Side-chain choices for an antibody against a MerR family protein

The target is a MerR helix-turn-helix family regulatory protein from Actinomycetes, or possibly one domain of it. Its sequence is: MKQRTRGRTVPTELAALAAGVSAATIRKWASRGRLTRYGSRNKAEYSLDELREILRENAARIAV

The site is a mostly helical surface, and the binder is an antibody Fv that starts as: VH: QVQLQQSGPRLVRPSQTLSLTCAISGDSVSTIKRAWSWIRQSPSRGLEWLGRTIYIEIVFNDYAVSVKSRITVNPDTSRNQFTLQLNSVTPEDTALYYCARGLVKGGISVPGAFEYWGQGTLVTVSS VL: QSALTQPASVSGSPGQSITISCTGTSSNIGGNDYVNWYQQHPDKAPKVLLYEVSKRPSGVSSRFSGSKSGNTASLTISGLQAEDQADYHCSSFVDLGKTVFGGGTKLTVL

Backbone model:
């Protein structure tokens, strides 16, 4: 059984740079449950491993 | 000083894969938060950003929508270079291809700002 | 066609100031500050002049300045010199992290 691990997390701006999306898109992914929000109320952070998984999933859907 | 040296074929047949290499000196492809991009230029479409690779603890890639189904950009840390592969080319892929490193401010690449450029490779796609 | 609209050509005399516009939408120029400008001489790669609307990299003359208002960014070149004759490109960030360019502007110094 594989369990999801937190892994390395980065602030919103760096998550956006890594994923090649806006900070608003990062927050939208988090609000929709695609991306787990870590950190304090004022200092959101996001998992790099989760970001990579989202990007792989998005790339897999481009055939339509 | 940072220098980018391109190599690869200048003539590619339709339906084949275009492969280009960008060798880096004065920097490392694995330097954290530094974006490495491919950009092409043609008379009909002007400058077009194609994609980039960036290392932020792990490798992240991003590609332009118009080529997303056909493109791969790969870093190669052992040779300190990065490559472009563009599959299933057509004559519309004929262009002058550049590699580029993102402009760095505060240790982080600025989106869309390209500070160092390779010399350019004119690639013709023709039967 | 280009996602960002620039005039095809602009001209000016030595010593004058000229402005080149770059018009997009609220999804790119109007939506963020990642607006950049490039100078390109014939047979050369583009050279970044400005990033983040108005910031100059080291070694870029203060004769080059930038601004934006709404969906339009502007590059102003003061004190025109013969060597300013070149193509000028703008770029912007679009939703989903893509870079788009304008069609370019040919500046002629008369």
């Amino acid at each position: 059984m594989k369990q999801r691990t937190r892994g390395r997390t980065v602030p919103t701006e760096l998550a956006a740079l890594a994923a090649g999306v806006s900070a608003a898109t990062i927050r939208k992914w988090a609000s929709r449950g695609r991306l787990t929000r870590y950190g304090s109320r004022n200092k959101a952070e996001y998992s790099l491993d989760e970001l990579r998984e989202i990007l792989r999933e998005n790339a897999a859907r481009i055939a339509v | 000083q940072v220098q980018l040296q391109q190599s690869g074929p200048r003539l590619v047949r339709p339906s084949q894969t275009l492969s280009l290499t960008c060798a880096i000196s004065g920097d490392s492809v694995s330097t954290i938060k530094r974006a490495w991009s491919w950009i092409r230029q043609s008379p009909s479409r002007g400058l077009e950003w194609l994609g980039r690779t960036i290392y932020i603890e792990i490798v992240f890639n991003d590609y332009a929508v118009s080529v997303k189904s056909r493109i791969t950009v790969n870093p190669d840390t052992s040779r300190n270079q990065f490559t472009l592969q563009l599959n299933s080319v057509t004559p519309e892929d004929t262009a002058l291809y550049y590699c580029a490193r993102g402009l760095v401010k505060g240790g982080i690449s600025v989106p869309g700002a390209f500070e160092y450029w390779g010399q350019g490779t004119l690639v013709t796609v023709s039967s | 066609q280009s996602a960002l609209t620039q005039p095809a050509s602009v001209s000016g005399s030595p010593g004058q100031s000229i402005t080149i516009s770059c018009t997009g939408t609220s999804s790119n120029i109007g939506g963020n500050d990642y607006v950049n400008w490039y100078q390109q001489h014939p047979d050369k790669a583009p050279k970044v002049l400005l990033y983040e609307v108005s910031k100059r990299p080291s070694g870029v003359s203060s004769r080059f300045s930038g601004s934006k208002s709404g969906n339009t960014a502007s590059l102003t070149i003061s004190g025109l010199q013969a060597e300013d004759q070149a193509d000028y490109h703008c770029s912007s960030f679009v939703d989903l992290g893509k870079t788009v360019f304008g069609g370019g502007t040919k500046l002629t110094v008369l």

Heavy- and light-chain residues carry the prefixes H: and L:, target residues have no prefix, and numbering is sequential along each chain. The site includes nonpolar L14, L17, A18 and L48, charged R8, E13, D49 and R52, and a loop from G20 to S22. All structures and effects on binding are computed estimates that no experiment has tested. Each step makes one or more swaps in the best design so far, called the reference.

Does the H:K33->G/H:I58->E variant hold on to the target more tightly than the start? Seemingly yes, with a far firmer predicted grip, and it becomes the reference. H:I58 lay against L48 and R52, whereas glutamate forms a salt bridge with R52. Glycine gives up most of the lysine's contact with L14, but H:I32 now reaches L14 and H:P111 reaches L17. Charge pairing and reduced crowding may both help, though this step cannot separate them.

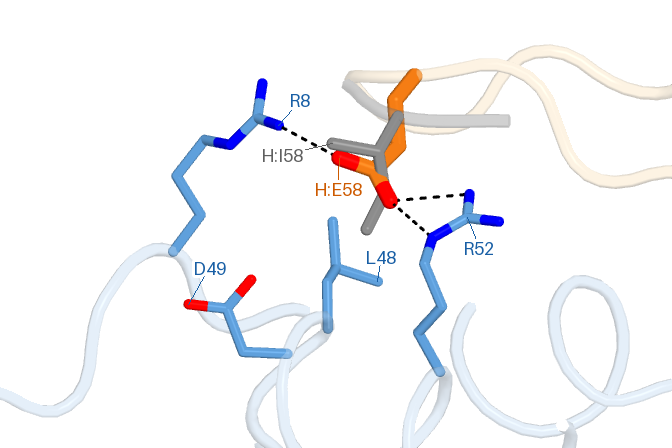
H:I58->E near R8, L48, D49 and R52, with the old side chain gray, the new one orange and target residues blue. Only one of the repeated predictions is pictured each time, with dashes for its possible hydrogen bonds; the description keeps to bonds found in a majority of the models.

Would L:D95->V be a gain or a loss for binding? A large loss is predicted. The aspartate rests against V21 and hydrogen-bonds to T25 and the backbone of S22. Valine's side chain can accept neither bond and finds no lasting contact, which suggests that this spot needs a polar partner.

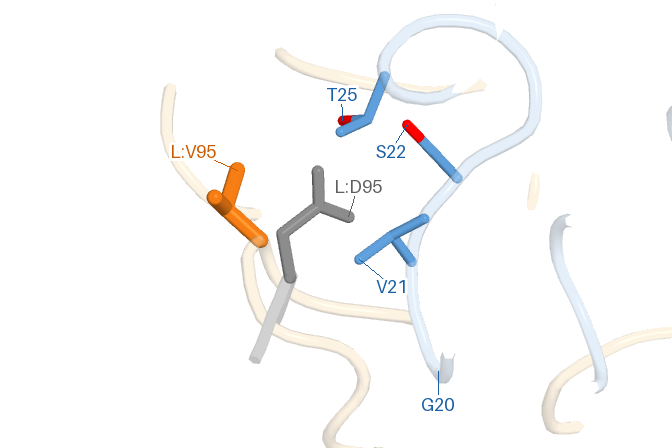
L:D95->V beside G20, V21, S22 and T25.

Should L:Y34->F/L:D95->S be a priority when choosing which binders to make? No, predicted binding falls. L:Y34 only grazed E13, and phenylalanine makes no stable contact. Serine merely brushes G20 and loses the aspartate's hydrogen bonds. It may lack the necessary reach or charge, although either swap could contribute.

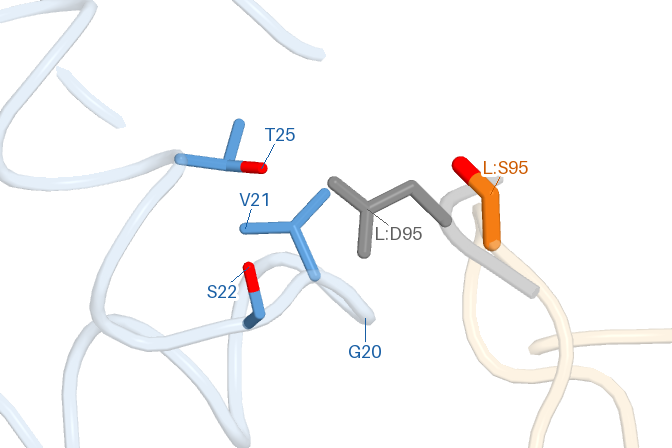
L:D95->S beside G20, V21, S22 and T25.

Does H:E58->M confer improved recognition of the target? No, modeled recognition worsens greatly. Methionine still lies against R52 but cannot form the salt bridge, and the neighboring backbone hydrogen bond from H:V59 to R52 also disappears. Nonpolar contact alone seems a poor substitute for a polar interaction here.

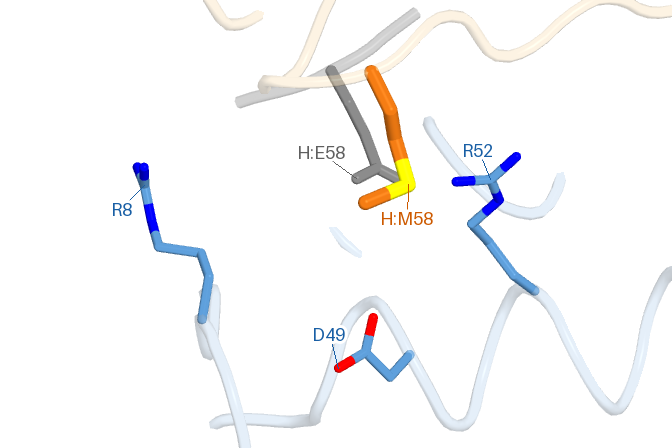
H:E58->M with R8, D49 and R52.

Is binding impaired by H:E57->Y/H:F60->M? Yes, it is predicted to weaken. Tyrosine touches R8 and V10 but gives up the salt bridge and backbone hydrogen bond to R8. The ring of H:F60 spanned A18, L48 and R52, while methionine reaches only A18. The H:V59 bond to R52 goes too, so there are several plausible causes.

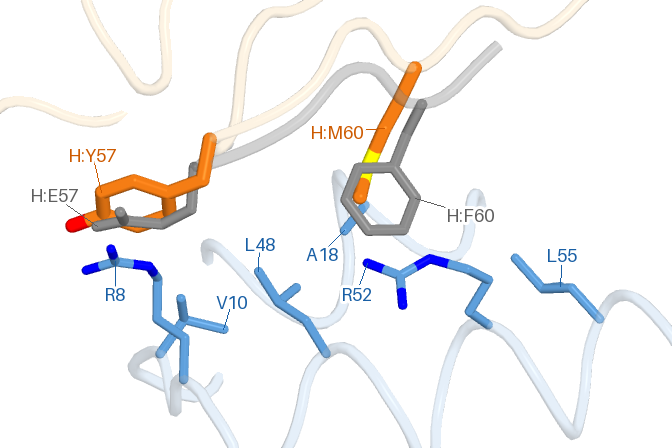
H:E57->Y/H:F60->M among R8, V10, A18, L48, R52 and L55.

Does the H:G33->M variant grip the target more tightly? Seemingly not; its predicted hold is far looser. Glycine sits just within reach of L14 and L17, where a long side chain may have no room. The variant has no reliable modeled placement, so crowding remains an inference.

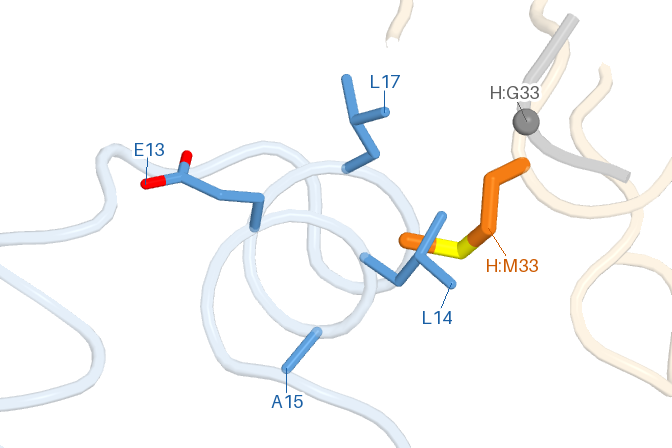
H:G33->M laid onto the reference pose, near E13, L14, A15 and L17.

Would binding gain or lose from H:I56->Y? It is expected to lose heavily. Isoleucine nestles against L14, L17 and A18, and a bulky ring with a polar tip may fit that patch badly. The modeled complex is too uncertain to show what tyrosine touches.

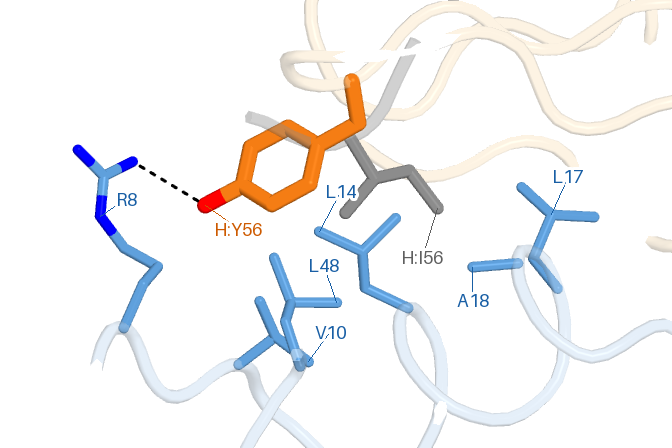
H:I56->Y with R8, V10, L14, L17, A18 and L48.

Does H:R52->Y/H:I54->H deserve priority among binders to make? No, predicted binding drops sharply. In the reference, H:R52 hydrogen-bonds to the backbone of L17, and H:I54 leans on the same residue. Rigid rings may disturb this arrangement, but no dependable pose emerges and neither swap can be singled out.

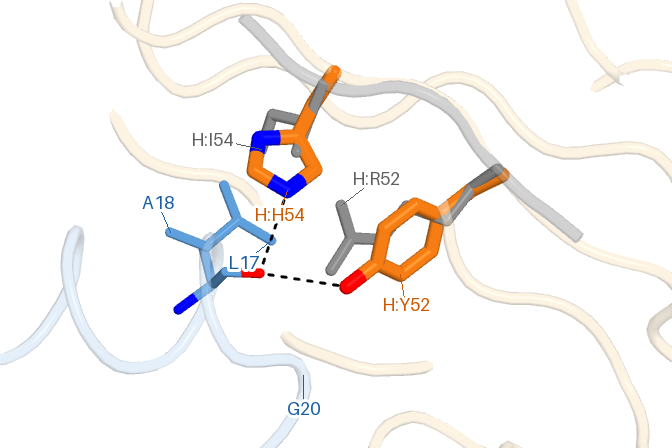
H:R52->Y/H:I54->H near L17, A18 and G20.

Is the target better recognized with H:E58->V/L:F93->W? No, computed recognition worsens. Tryptophan covers G20, V21 and S22, as phenylalanine did. Valine touches R52 without a salt bridge, and H:I56 trades L17 and A18 for L48. The missing charge pair is a plausible cause, as with methionine at H:58, but tryptophan's own effect is unknown.

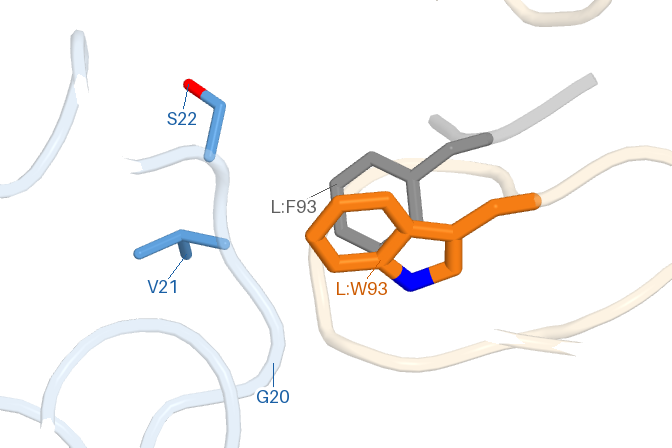
L:F93->W beside G20, V21 and S22.

Does H:V59->W impair binding? Not at all; predicted binding is enhanced, and this variant becomes the reference. Both residues hydrogen-bond to R52 through their backbone, and tryptophan adds no new target contact. The contacts do not explain the gain.

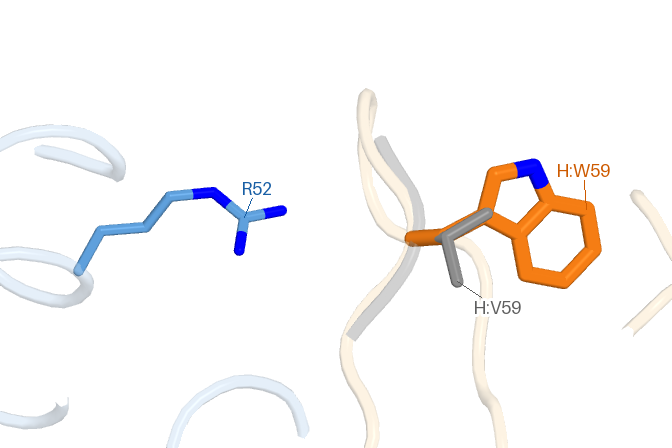
H:V59->W beside target R52.

Does the H:I54->V/H:I56->V variant cling more tightly to the target? Yes, according to the prediction, and both swaps pass into the reference. H:V54 keeps the contact with L17. H:V56 retains L14 and A18 while exchanging L17 for V10, and H:P111 also leaves L17. Valine is branched and nonpolar like isoleucine but a carbon smaller, so the pair may settle more comfortably against the helix.

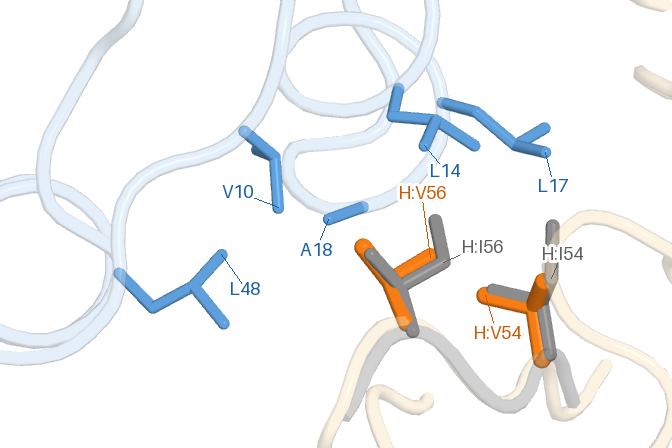
H:I54->V/H:I56->V among V10, L14, L17, A18 and L48.

Would H:S109->Q be a gain or a loss? Neither one; predicted binding is about the same, and the reference stands. Serine barely reaches L17, while the longer glutamine rests against it. A polar amide apparently earns little from meeting a leucine.

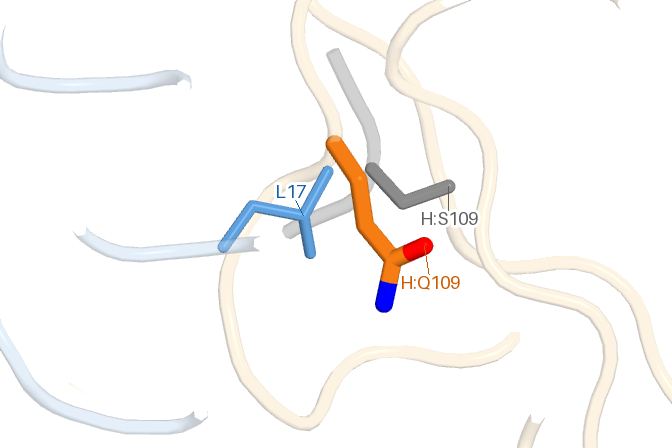
H:S109->Q next to L17.

Should H:R52->K/L:L96->I be prioritized for making? There is no particular reason to, since expected binding hardly changes. Lysine keeps arginine's hydrogen bond to the L17 backbone but not the one to A18, and L:96 stays at the fringe near G20. L:D95 also loses its contacts with V21 and S22. The contacts leave unclear why these losses cost so little, and neither swap is kept.

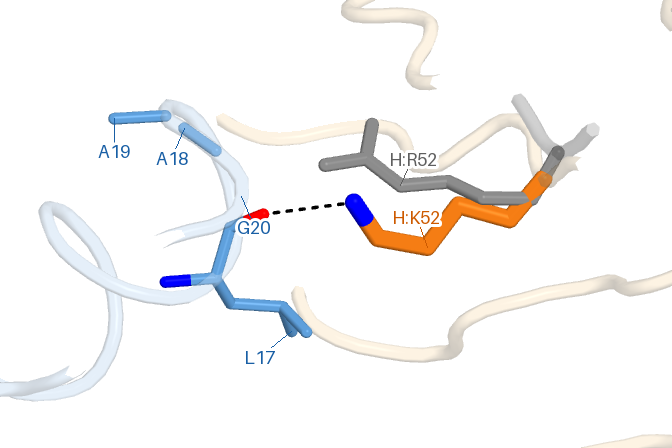
H:R52->K with L17, A18, A19 and G20.

Does H:E57->Q/H:F60->L improve recognition? No, it is predicted to become much worse. Glutamine still touches R8 and L48, but the backbone hydrogen bond to R8 is gone. Leucine keeps only A18, and H:W59 loses its bond to R52. This echoes methionine at H:60 and suggests that the ring's breadth matters, although both steps also change H:57.

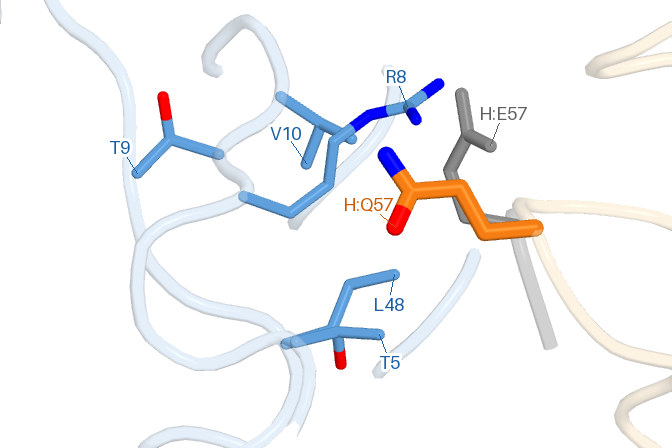
H:E57->Q near T5, R8, T9, V10 and L48.

Is binding harmed by H:G33->A/L:L96->I? No, it is roughly preserved in the model, and the reference stays. Alanine grazes L14 and L17 as glycine did, though H:I32 slips off L14. Isoleucine loses the faint contacts of L:L96 with G20 and I62. A methyl group seems to fit at H:33 where methionine does not.

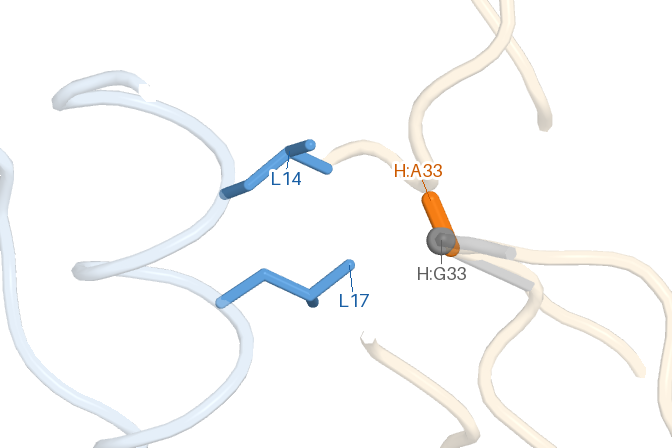
H:G33->A beside L14 and L17.

Does the H:E57->D/H:E58->Y variant hold the target more firmly? Seemingly not; its predicted grip stays similar, so the reference is unchanged. Aspartate forms a salt bridge with R8 in place of a backbone hydrogen bond. Tyrosine stays against L48 and R52, losing the salt bridge but replacing a close approach of like charges at D49 with a hydrogen bond. H:W59 loses its bond to R52. These gains and losses may cancel.

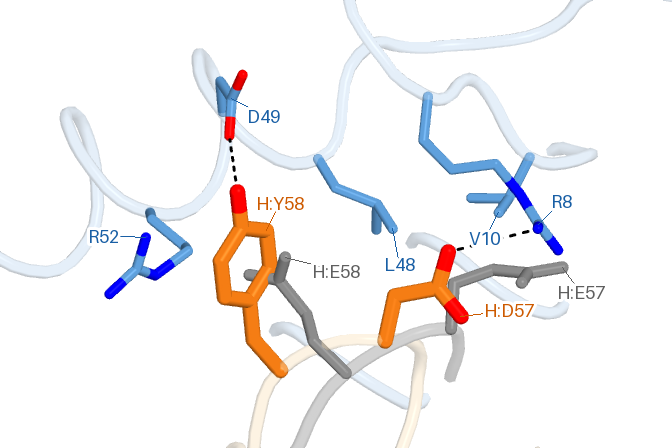
H:E57->D/H:E58->Y among R8, V10, L48, D49 and R52.

Would H:W59->D/H:I108->L bring a gain or a loss in binding? A loss is predicted. Aspartate keeps the backbone bond to R52, and leucine retains E13 and L14 while adding L17, so the contacts offer no explanation. Removing the previously favorable tryptophan may contribute.

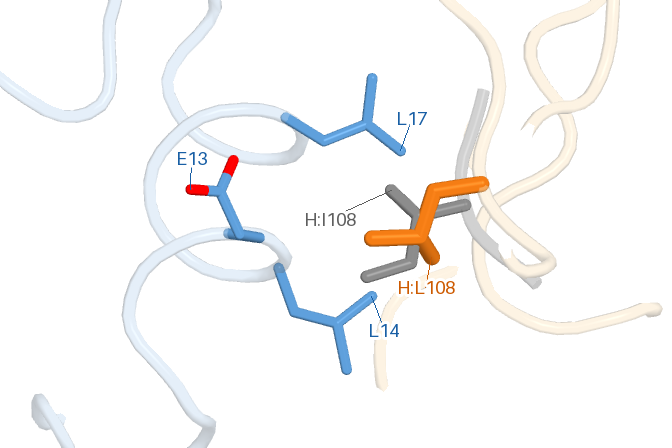
H:I108->L with E13, L14 and L17.

Should H:G33->L/H:F60->V move up the list of binders to make? No, computed binding falls steeply, and the variant cannot be placed on the target with confidence. Leucine may crowd L14 and L17, while valine may be too small to span A18, L48 and R52 as phenylalanine does.

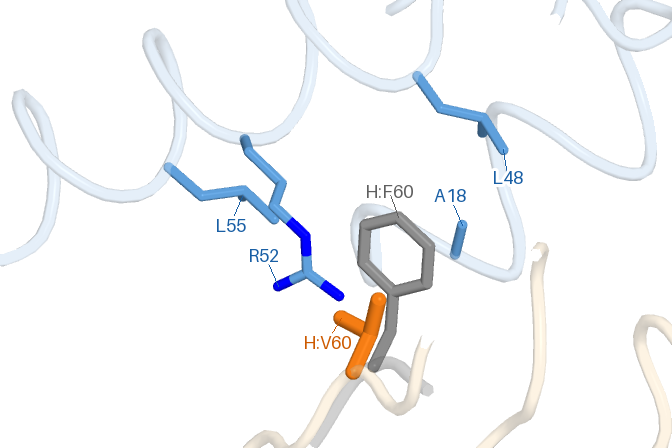
H:F60->V laid onto the reference pose, near A18, L48, R52 and L55.

The best design overall carries H:K33->G/H:I54->V/H:I56->V/H:I58->E/H:V59->W. It has a confidently modeled interface and is predicted to bind far better than the start. Its sequence is: VH: QVQLQQSGPRLVRPSQTLSLTCAISGDSVSTIGRAWSWIRQSPSRGLEWLGRTVYVEEWFNDYAVSVKSRITVNPDTSRNQFTLQLNSVTPEDTALYYCARGLVKGGISVPGAFEYWGQGTLVTVSS VL: QSALTQPASVSGSPGQSITISCTGTSSNIGGNDYVNWYQQHPDKAPKVLLYEVSKRPSGVSSRFSGSKSGNTASLTISGLQAEDQADYHCSSFVDLGKTVFGGGTKLTVL

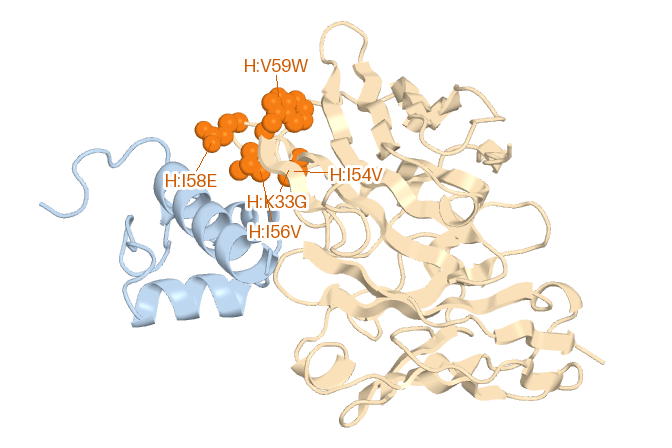
The whole final complex, with the target pale blue, the binder pale orange and side chains that differ from the start as orange spheres.

The predictions favor an interface carried mainly by CDR-H2. Compact nonpolar residues at H:54 and H:56 suit the surface around L14, L17 and A18, with arginine or lysine at H:52 bonding to the target backbone. They favor an acidic H:57 beside R8, and glutamate at H:58 beside R52, where tyrosine does about as well when paired with H:D57. Tryptophan is preferred at H:59 for unclear reasons, and phenylalanine at H:60 on the evidence of combined swaps. In CDR-L3, L:F93 covers the target loop, and L:95 does best as an aspartate hydrogen-bonding to S22 and T25.

The same predictions argue for keeping H:33 as small as glycine or alanine. They weigh against tyrosine at H:56, rings at H:52 and H:54 together, purely nonpolar residues at H:58 or L:95, and smaller replacements for the ring at H:60.